A helical minibinder against Mini-ribonuclease 3

The starting design is a 71-residue minibinder that lays its first and third helices against a largely helical face of Mini-ribonuclease 3 from Bacillus cereus. However plausible they look, the structures and binding changes described here are all computed, and none has been measured.

Target sequence: MIDAKQLNSLALAYMGDAVYEQYIRYHLLQKGKVRPNQLHRLGTSFVSAKAQAKVVYHLLETAFLTEEEEAVLRRGRNANSGTVPKNTDVQTYRHSTAFEALIGYHHLLNNRERLDEIVYKAIAVLEEQEGGTSS

Starting binder sequence: QPLSYSQLAELFFDARDLIKEAARNGDLDGVRRIVRFARRRGLTYEAFYSIAAHFSPRDAARFTSVVKEMQ

Predicted structure:
Amino acid sequence: MIDAKQLNSLALAYMGDAVYEQYIRYHLLQKGKVRPNQLHRLGTSFVSAKAQAKVVYHLLETAFLTEEEEAVLRRGRNANSGTVPKNTDVQTYRHSTAFEALIGYHHLLNNRERLDEIVYKAIAVLEEQEGGTSS
Amino acid sequence: QPLSYSQLAELFFDARDLIKEAARNGDLDGVRRIVRFARRRGLTYEAFYSIAAHFSPRDAARFTSVVKEMQ
Repeated sequence: MIDAKQLNSLALAYMGDAVYEQYIRYHLLQKGKVRPNQLHRLGTSFVSAKAQAKVVYHLLETAFLTEEEEAVLRRGRNANSGTVPKNTDVQTYRHSTAFEALIGYHHLLNNRERLDEIVYKAIAVLEEQEGGTSS
Repeated sequence: QPLSYSQLAELFFDARDLIKEAARNGDLDGVRRIVRFARRRGLTYEAFYSIAAHFSPRDAARFTSVVKEMQ
């Protein structure tokens, strides 16, 4: 049995990346998106480092997270990956890692209800932006 | 220029750490300085109420009284 509370933040983010991607893919299929290029483009709008950083800020700004969850985010933000992906600024990458660590944390603890709440909130935040709020 | 979301999240965490310490020490002038700086950088007053969400009741009261005065 994996003890999520003993895993380092990069391991949590490693799992959280896959888990969040699975949620997003299911969500797009539920909305009737089936064309491969459409799935890829829309998927990227949810899973990109910039999208995840936006979600992190919104979760903080609205006090959506518990103290424990904010501690998981903080540790993920501070994790030393050694290498930042090319074309991604350091701060955006740190916050995407923090978000993914939070997802991995709840997944590995089997906190399915809370995990659903966080992912649904993330989807809602990003879909509201898609509604033309960029101007 | 407005801050990116990653910059706002970083500012939120940094401001909270500094405010928590200043409030714990009763340094209300320090709290005012930090709030003023973060407001200039783009944090809303609503975000400051979220900053205190997990402070002790005493530290939250000290911080909230300052934010209320500055609004």

Helix 1 supplies most of the interface. Binder Tyr5, Leu8 and Ala9 gather around target Tyr57, while binder Phe12 and Phe13 cover target Leu60. Salt bridges run alongside, from binder Glu10, Asp14 and Asp17 to target arginines and from binder Arg16 to target Glu70. On helix 3, binder Ser50 and His54 hydrogen-bond to the target backbone between Glu61 and Glu67. Each mutant is made from the working design, the best binder so far, and compared with it.

The first mutant carries p.Ala9Phe, and computed binding goes down. The alanine sits against target Tyr57 and His95; the phenyl ring reaches target Val56, Leu60, Leu73 and Arg77 as well as His95. Meanwhile binder Phe13 loses touch with target Arg77, so the ring may be crowding an already occupied space.

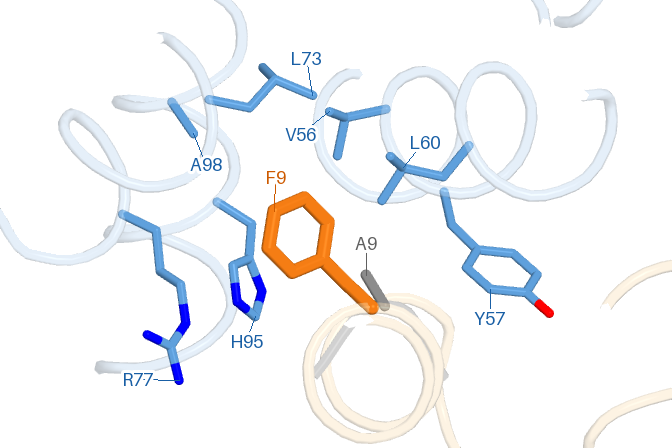
The p.Ala9Phe site, with the old side chain in gray, the new one in orange, and target residues including Tyr57, Leu60 and His95 in blue. Dashes in these pictures mark polar contacts in a single prediction; some don't hold up in repeat predictions, and the text doesn't count them.

With p.Ser50Lys, computed binding falls sharply. The serine lies against target Glu61 and Ala63 and hydrogen-bonds to the Glu61 backbone. The mutant cannot be placed reliably on the target, so there are no new contacts to read, but a long, charged side chain probably fits poorly where helix 3 comes so close.

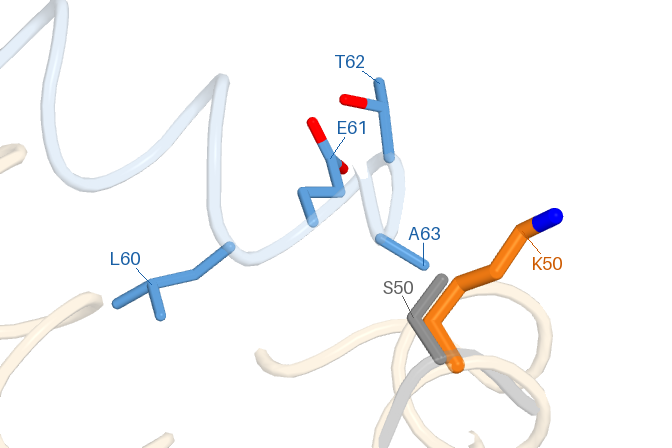
Binder p.Ser50Lys beside target Leu60, Glu61, Thr62 and Ala63.

The mutation p.Glu10Gln lowers computed binding. Salt bridges from helix 1 to target Arg77 and Arg94 give way to a hydrogen bond with Arg77, and contact with target His95 goes. Binder Ser50 and His54 also alter their bonding to the target backbone, so the cost may reflect a shift in seating as well as the lost charge.

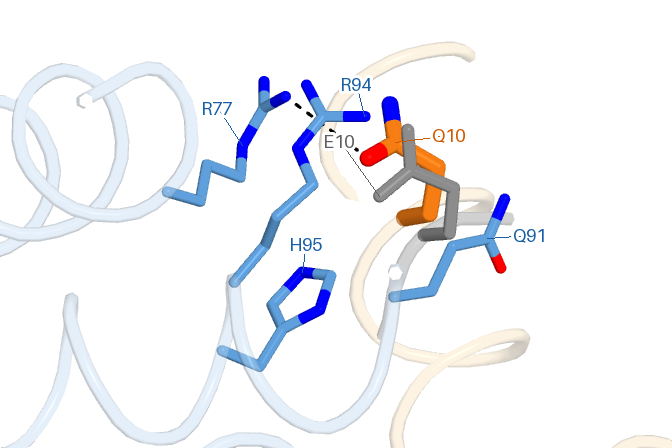
Binder p.Glu10Gln with target Arg77, Gln91, Arg94 and His95.

Next comes p.Ser6Gly, and computed binding goes up by a large margin. The serine, early in helix 1, touches target Gln91 and hydrogen-bonds to target Thr92. Glycine gives these up, but its backbone bonds to target His95, while binder Ser4 gains a hydrogen bond to target Asp89 and binder Gln7 meets Gln91. Removing the side chain seems to let this end of the helix settle closer. This mutant becomes the working design.

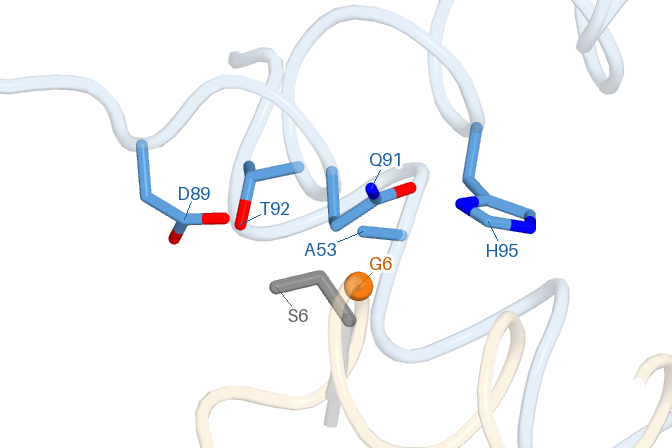
Binder p.Ser6Gly among target Asp89, Gln91, Thr92 and His95.

Combining p.Gln7Asp, p.Asp14Gln and p.Ser50Val sends computed binding far down. Binder Asp7 brings a negative charge near target Asp89, while position 14 only grazes target Arg77 before and after. Binder Val50 keeps contact with target Ala63 but loses the serine's hold on Glu61, and binder Thr44 loses its hydrogen bond to that glutamate too. Charge repulsion and a branched side chain in a tight spot could both contribute.

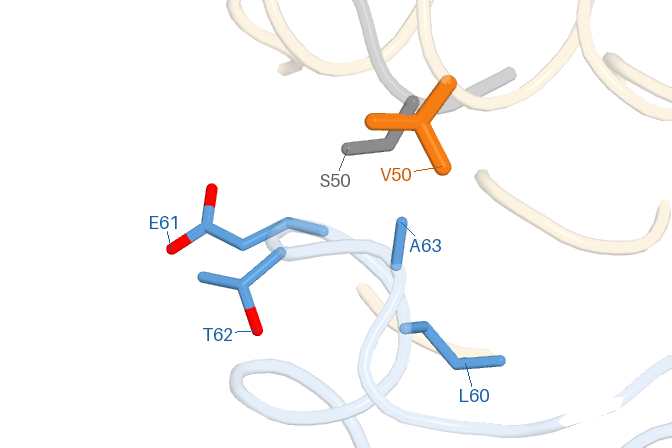
The p.Ser50Val mutation with target Leu60 through Ala63.

On making p.Glu10Asp, computed binding rises slightly. The shorter acid keeps the salt bridge to target Arg77, gives up the one to Arg94, and hydrogen-bonds to target His95, which releases the backbone of binder Gly6. Binder Phe13 exchanges target Arg77 for His95. These trades look nearly balanced, in keeping with a small gain, and Asp10 is carried forward.

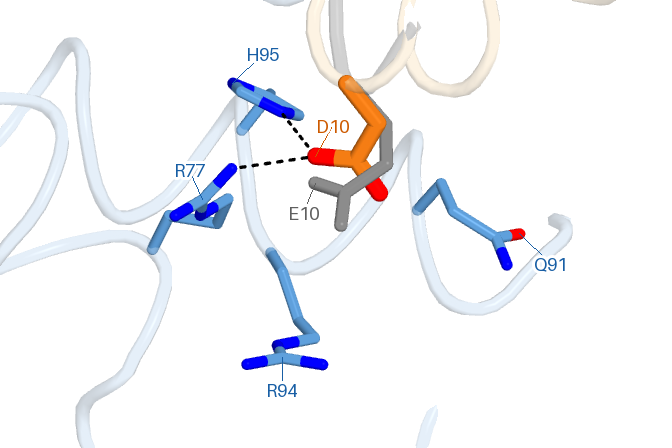
Binder p.Glu10Asp near target Arg77, Arg94 and His95.

A mutant with p.Phe12Tyr, p.Arg16Lys and p.Ser50Ala raises computed binding. Binder Tyr12 still covers target Leu60 and adds a hydrogen bond to target Glu70. Binder Lys16 bridges to target Glu67 as well as Glu70. Binder Ala50 stays against target Glu61 and Ala63 without the serine's hydrogen bonds, and binder His54 switches from the target backbone to the side chains of Glu67 and Glu70. Better engagement of that acidic pair is a reasonable explanation, though no one mutation can take the credit. All three enter the working design.

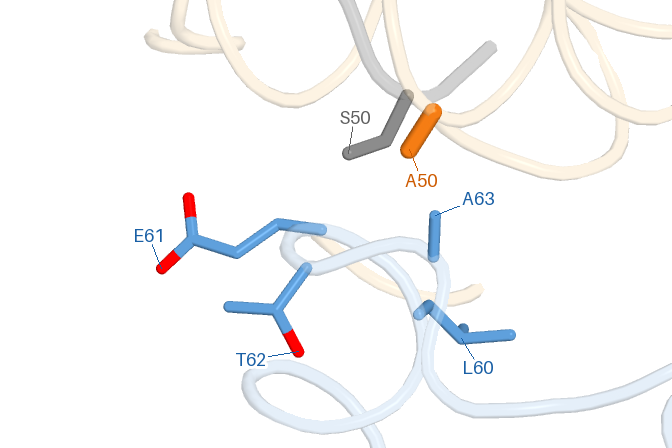
The p.Ser50Ala mutation with target Leu60 through Ala63.

Together, p.Tyr5Glu, p.Phe13Tyr and p.Asp17Gln bring computed binding down steeply. Binder Glu5 retains target Lys54 but not Ala53 or Tyr57. Binder Tyr13 leaves target Glu70, Leu73 and Arg74 for Arg77, perhaps because its hydroxyl suits the phenylalanine's seat poorly, and binder Gln17 drops the salt bridge to Arg74. The losses run along much of helix 1, and their shares cannot be separated.

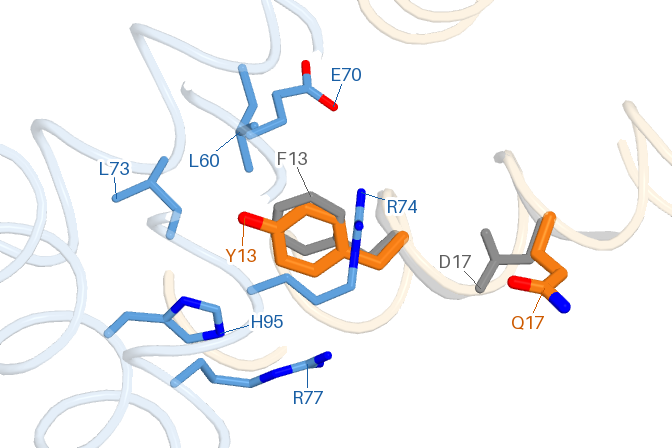
Binder p.Phe13Tyr and p.Asp17Gln with target Leu60, Leu73, Arg74 and Arg77.

With p.Asp10His, computed binding is essentially unchanged. The aspartate's salt bridge to target Arg77 and hydrogen bond to His95 are replaced by hydrogen bonds to target Arg77 and Gln91, with the ring resting against Gln91 and His95. Binder Gly6 regains its backbone bond to His95. Other contacts can apparently make up for the charge here. The working design keeps Asp10.

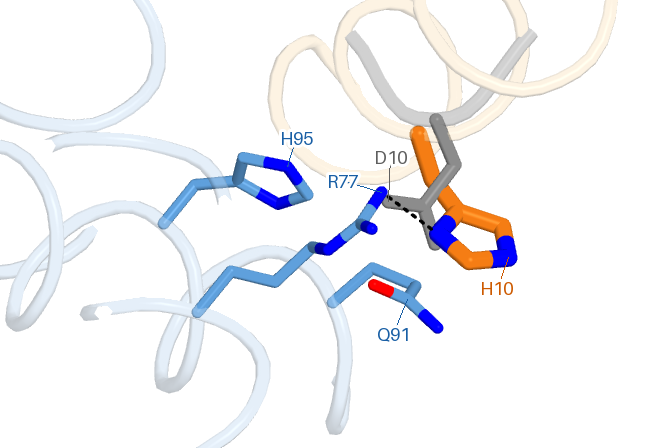
Binder p.Asp10His beside target Arg77, Gln91 and His95.

In helix 2, p.Phe37Ala leaves computed binding about where it was. Neither side chain makes a lasting contact with the target, which probably explains why removing so much bulk matters so little. The mutation is not kept.

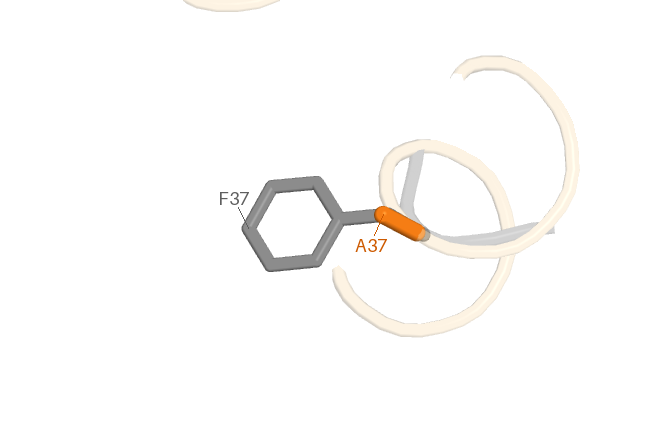
Binder p.Phe37Ala, with no target residue near enough to be drawn.

The combination of p.Asp10Leu, p.Lys16Tyr and p.Glu46His holds computed binding level. Binder Leu10 touches target Gln91 in place of the polar links to Arg77 and His95. Binder Tyr16 only brushes target Glu67 and Glu70, where lysine made salt bridges, and binder position 46 remains marginal to target Glu61. The bond from binder Gly6 to His95 returns, but the contacts do not really explain why the losses cost so little. The working design stands.

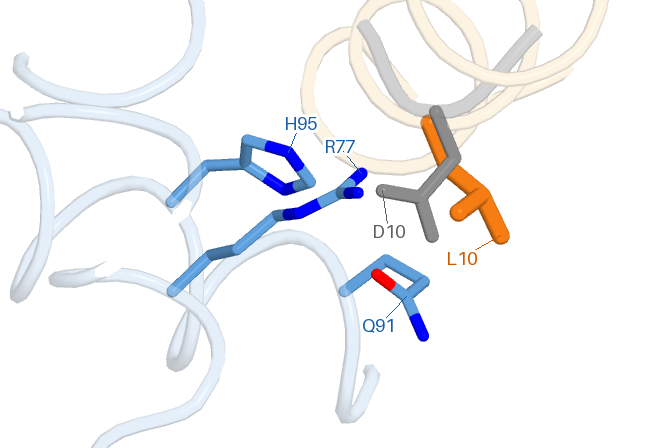
The p.Asp10Leu mutation with target Arg77, Gln91 and His95.

When p.Gly6Val is introduced, computed binding drops. Valine presses against target Gln91, Thr92 and His95, which glycine only skims. Binder Ser4, however, loses its hydrogen bonds to target Asp89 and Thr92, and binder Tyr5 comes away from target Ala53. As with serine, a side chain here appears to prop the helix off the surface.

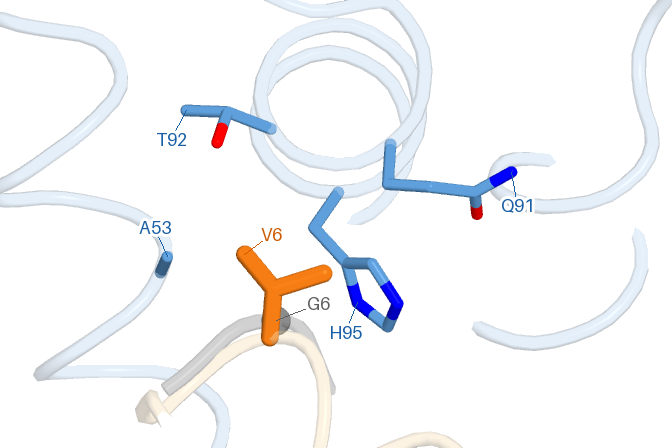
Binder p.Gly6Val among target Ala53, Gln91, Thr92 and His95.

For p.Tyr5Arg, computed binding hardly moves. Arginine lies along target Ala53, Lys54 and Tyr57 just as tyrosine does, although binder Ser4 loses its bond to target Thr92. The arginine's aliphatic stem can presumably stand in for the ring. Tyrosine stays in the working design.

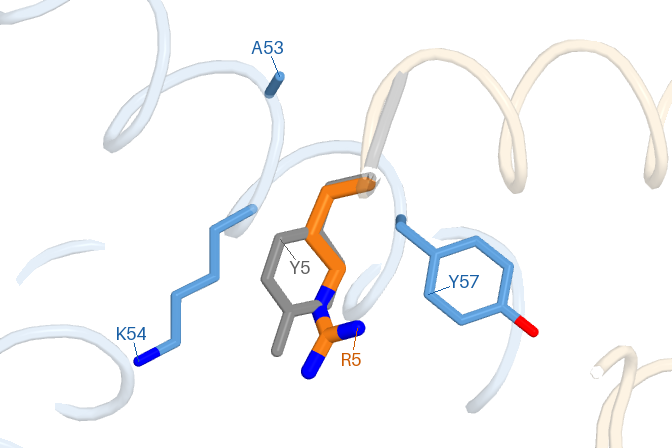
Binder p.Tyr5Arg against target Ala53, Lys54 and Tyr57.

The mutant carrying p.Leu8Ile, p.Tyr12Phe and p.Lys16Tyr shows lower computed binding. Binder Ile8 still meets target Tyr57. Binder Phe12 lies on target Tyr57 and Leu60 but lets go of Glu70, and binder Tyr16 offers a hydrogen bond to target Glu67 instead of salt bridges. Tyr16 was tolerated in another combination, which casts some suspicion on the missing hydroxyl at position 12, though this mutant does not isolate it.

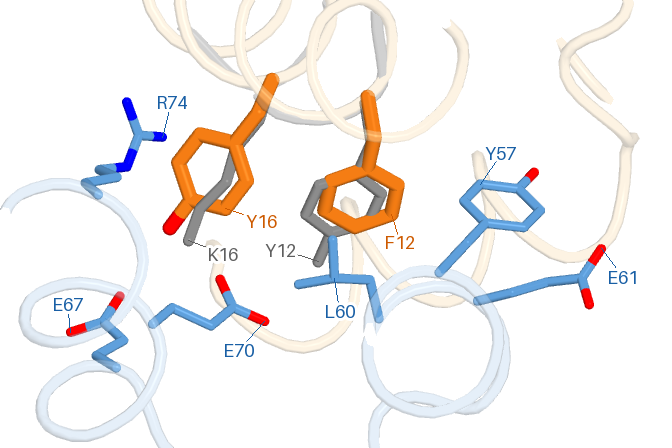
Binder p.Tyr12Phe and p.Lys16Tyr with target Tyr57, Leu60, Glu67 and Glu70.

With p.Tyr5Asp, p.Gln7Glu and p.Thr44Pro, computed binding stays about the same. Binder Asp5 keeps target Ala53 and Lys54 but loses Tyr57, and binder Glu7 still touches target Gln91 while approaching the like charge of Asp89. In the binder's loop, Pro44 gives up a hydrogen bond to target Glu61 and takes over from binder Leu43 against Tyr57. The effects may be small or may cancel, and none of these mutations is retained.

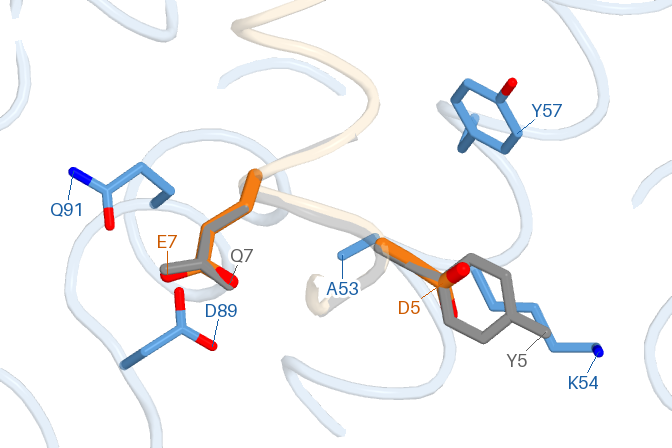
Binder p.Tyr5Asp and p.Gln7Glu with target Lys54, Tyr57, Asp89 and Gln91.

On its own, p.Tyr12Val takes computed binding down. Valine contacts target Tyr57 and Leu60 but cannot reproduce the tyrosine's hydrogen bond to Glu70. Binder Phe13 also parts from Glu70, and binder Lys16 loses its bridge to target Glu67. This suggests that the tyrosine helps by spanning the hydrophobic patch and its acidic edge.

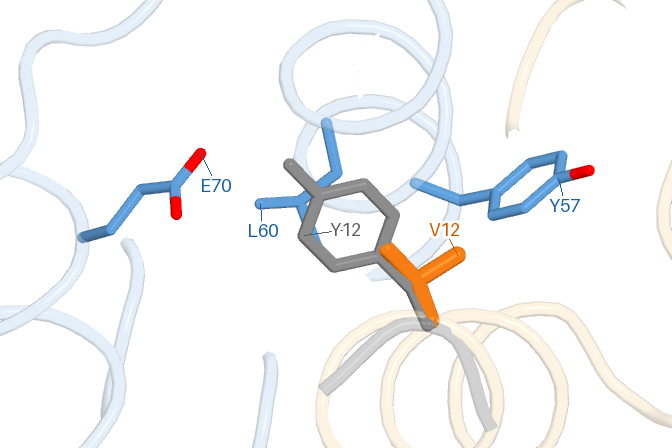
Binder p.Tyr12Val beside target Tyr57, Leu60 and Glu70.

When p.Tyr5Phe, p.Ala9Val and p.His54Asn come together, computed binding declines. Binder Phe5 preserves the tyrosine's contacts, and binder Val9 adds target Val56, Tyr57 and Leu60 to His95. Binder Asn54 touches only target Glu67, without the histidine's hydrogen bonds to Glu67 and Glu70, and binder Tyr12 and Lys16 each lose a link to that pair. Extra bulk at position 9, the thinner polar network, or both could be responsible.

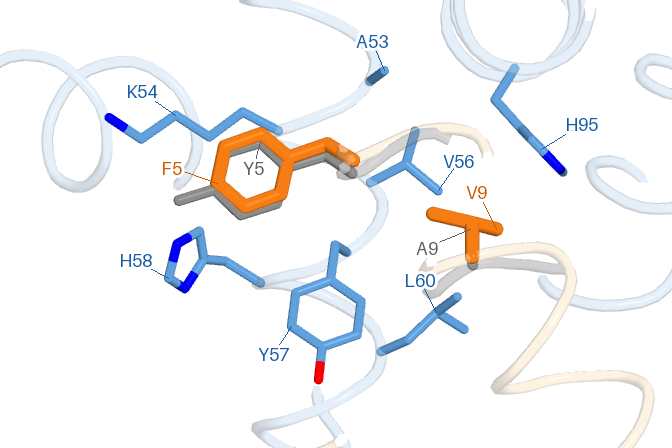
Binder p.Ala9Val and p.Tyr5Phe with target Lys54, Val56, Tyr57, Leu60 and His95.

Just ahead of helix 1, p.Ser4Asn makes no appreciable difference to computed binding. Asparagine keeps the serine's hydrogen bond to target Asp89 and loses the one to Thr92, while the backbone of binder Gly6 bonds to target His95. It looks like an even exchange, and serine remains.

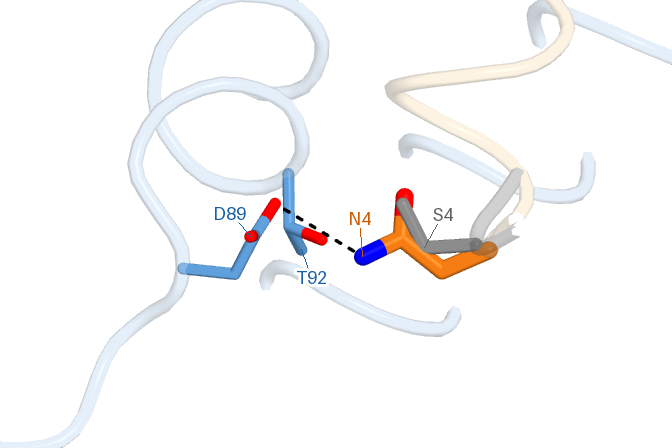
Binder p.Ser4Asn with target Asp89 and Thr92.

After p.Asp14Glu, computed binding is much as before. In the working design this helix 1 aspartate has no persistent partner on the target, and the extra methylene of glutamate does not find one. The mutation is left out.

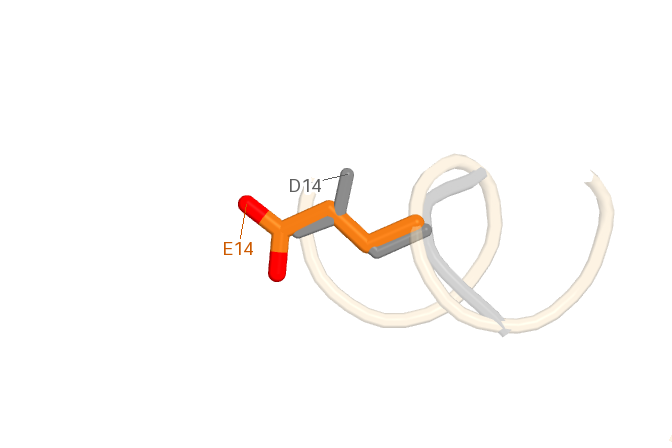
Binder p.Asp14Glu, with no target residue close enough to appear.

The best design of the series therefore carries p.Ser6Gly, p.Glu10Asp, p.Phe12Tyr, p.Arg16Lys and p.Ser50Ala. Its computed binding is far above that of the start, and its interface is predicted with confidence.

Final binder sequence: QPLSYGQLADLYFDAKDLIKEAARNGDLDGVRRIVRFARRRGLTYEAFYAIAAHFSPRDAARFTSVVKEMQ

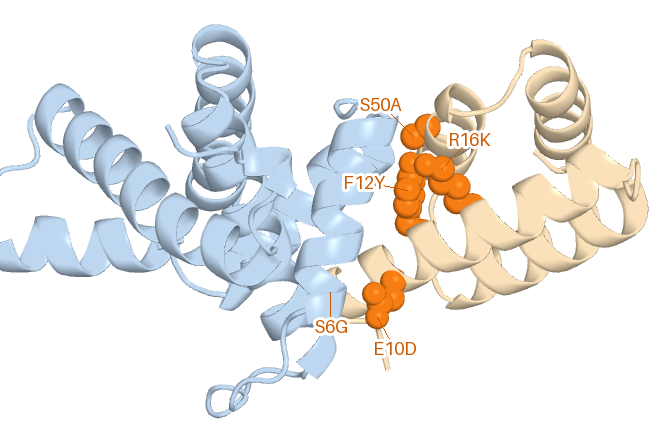
The whole final complex, with the target in pale blue, the binder in pale orange, and side chains that differ from the start as orange spheres.

The predictions favor a binder that stays small where its helices come closest to this target. Glycine at binder position 6, facing target Gln91, Thr92 and His95, is the clearest case, outranking both serine and valine. Alanine suits position 9, and alanine or serine suits position 50. Phenylalanine at 9 and lysine at 50 are best avoided, and valine at either appears only in combinations with lower computed binding.

Around those close approaches, the favored design covers target Tyr57 and Leu60 with binder Leu8, Tyr12 and Phe13, and offers target Glu67 and Glu70 hydrogen-bond donors or positive charge through binder Tyr12, Lys16 and His54. Of these, the tyrosine has the most direct support, while the lysine can be replaced in at least one setting. Binder Asp10 and Asp17 pair with target Arg77 and Arg74. At position 10, aspartate slightly outranks glutamate and histidine does about as well as aspartate, whereas glutamine falls below glutamate. Binder Phe13 and Asp17 are prudent to keep, although they were changed only within a group. Binder positions 4, 5, 14 and 37 each accept a substitution with little predicted effect, and look like the places with most freedom.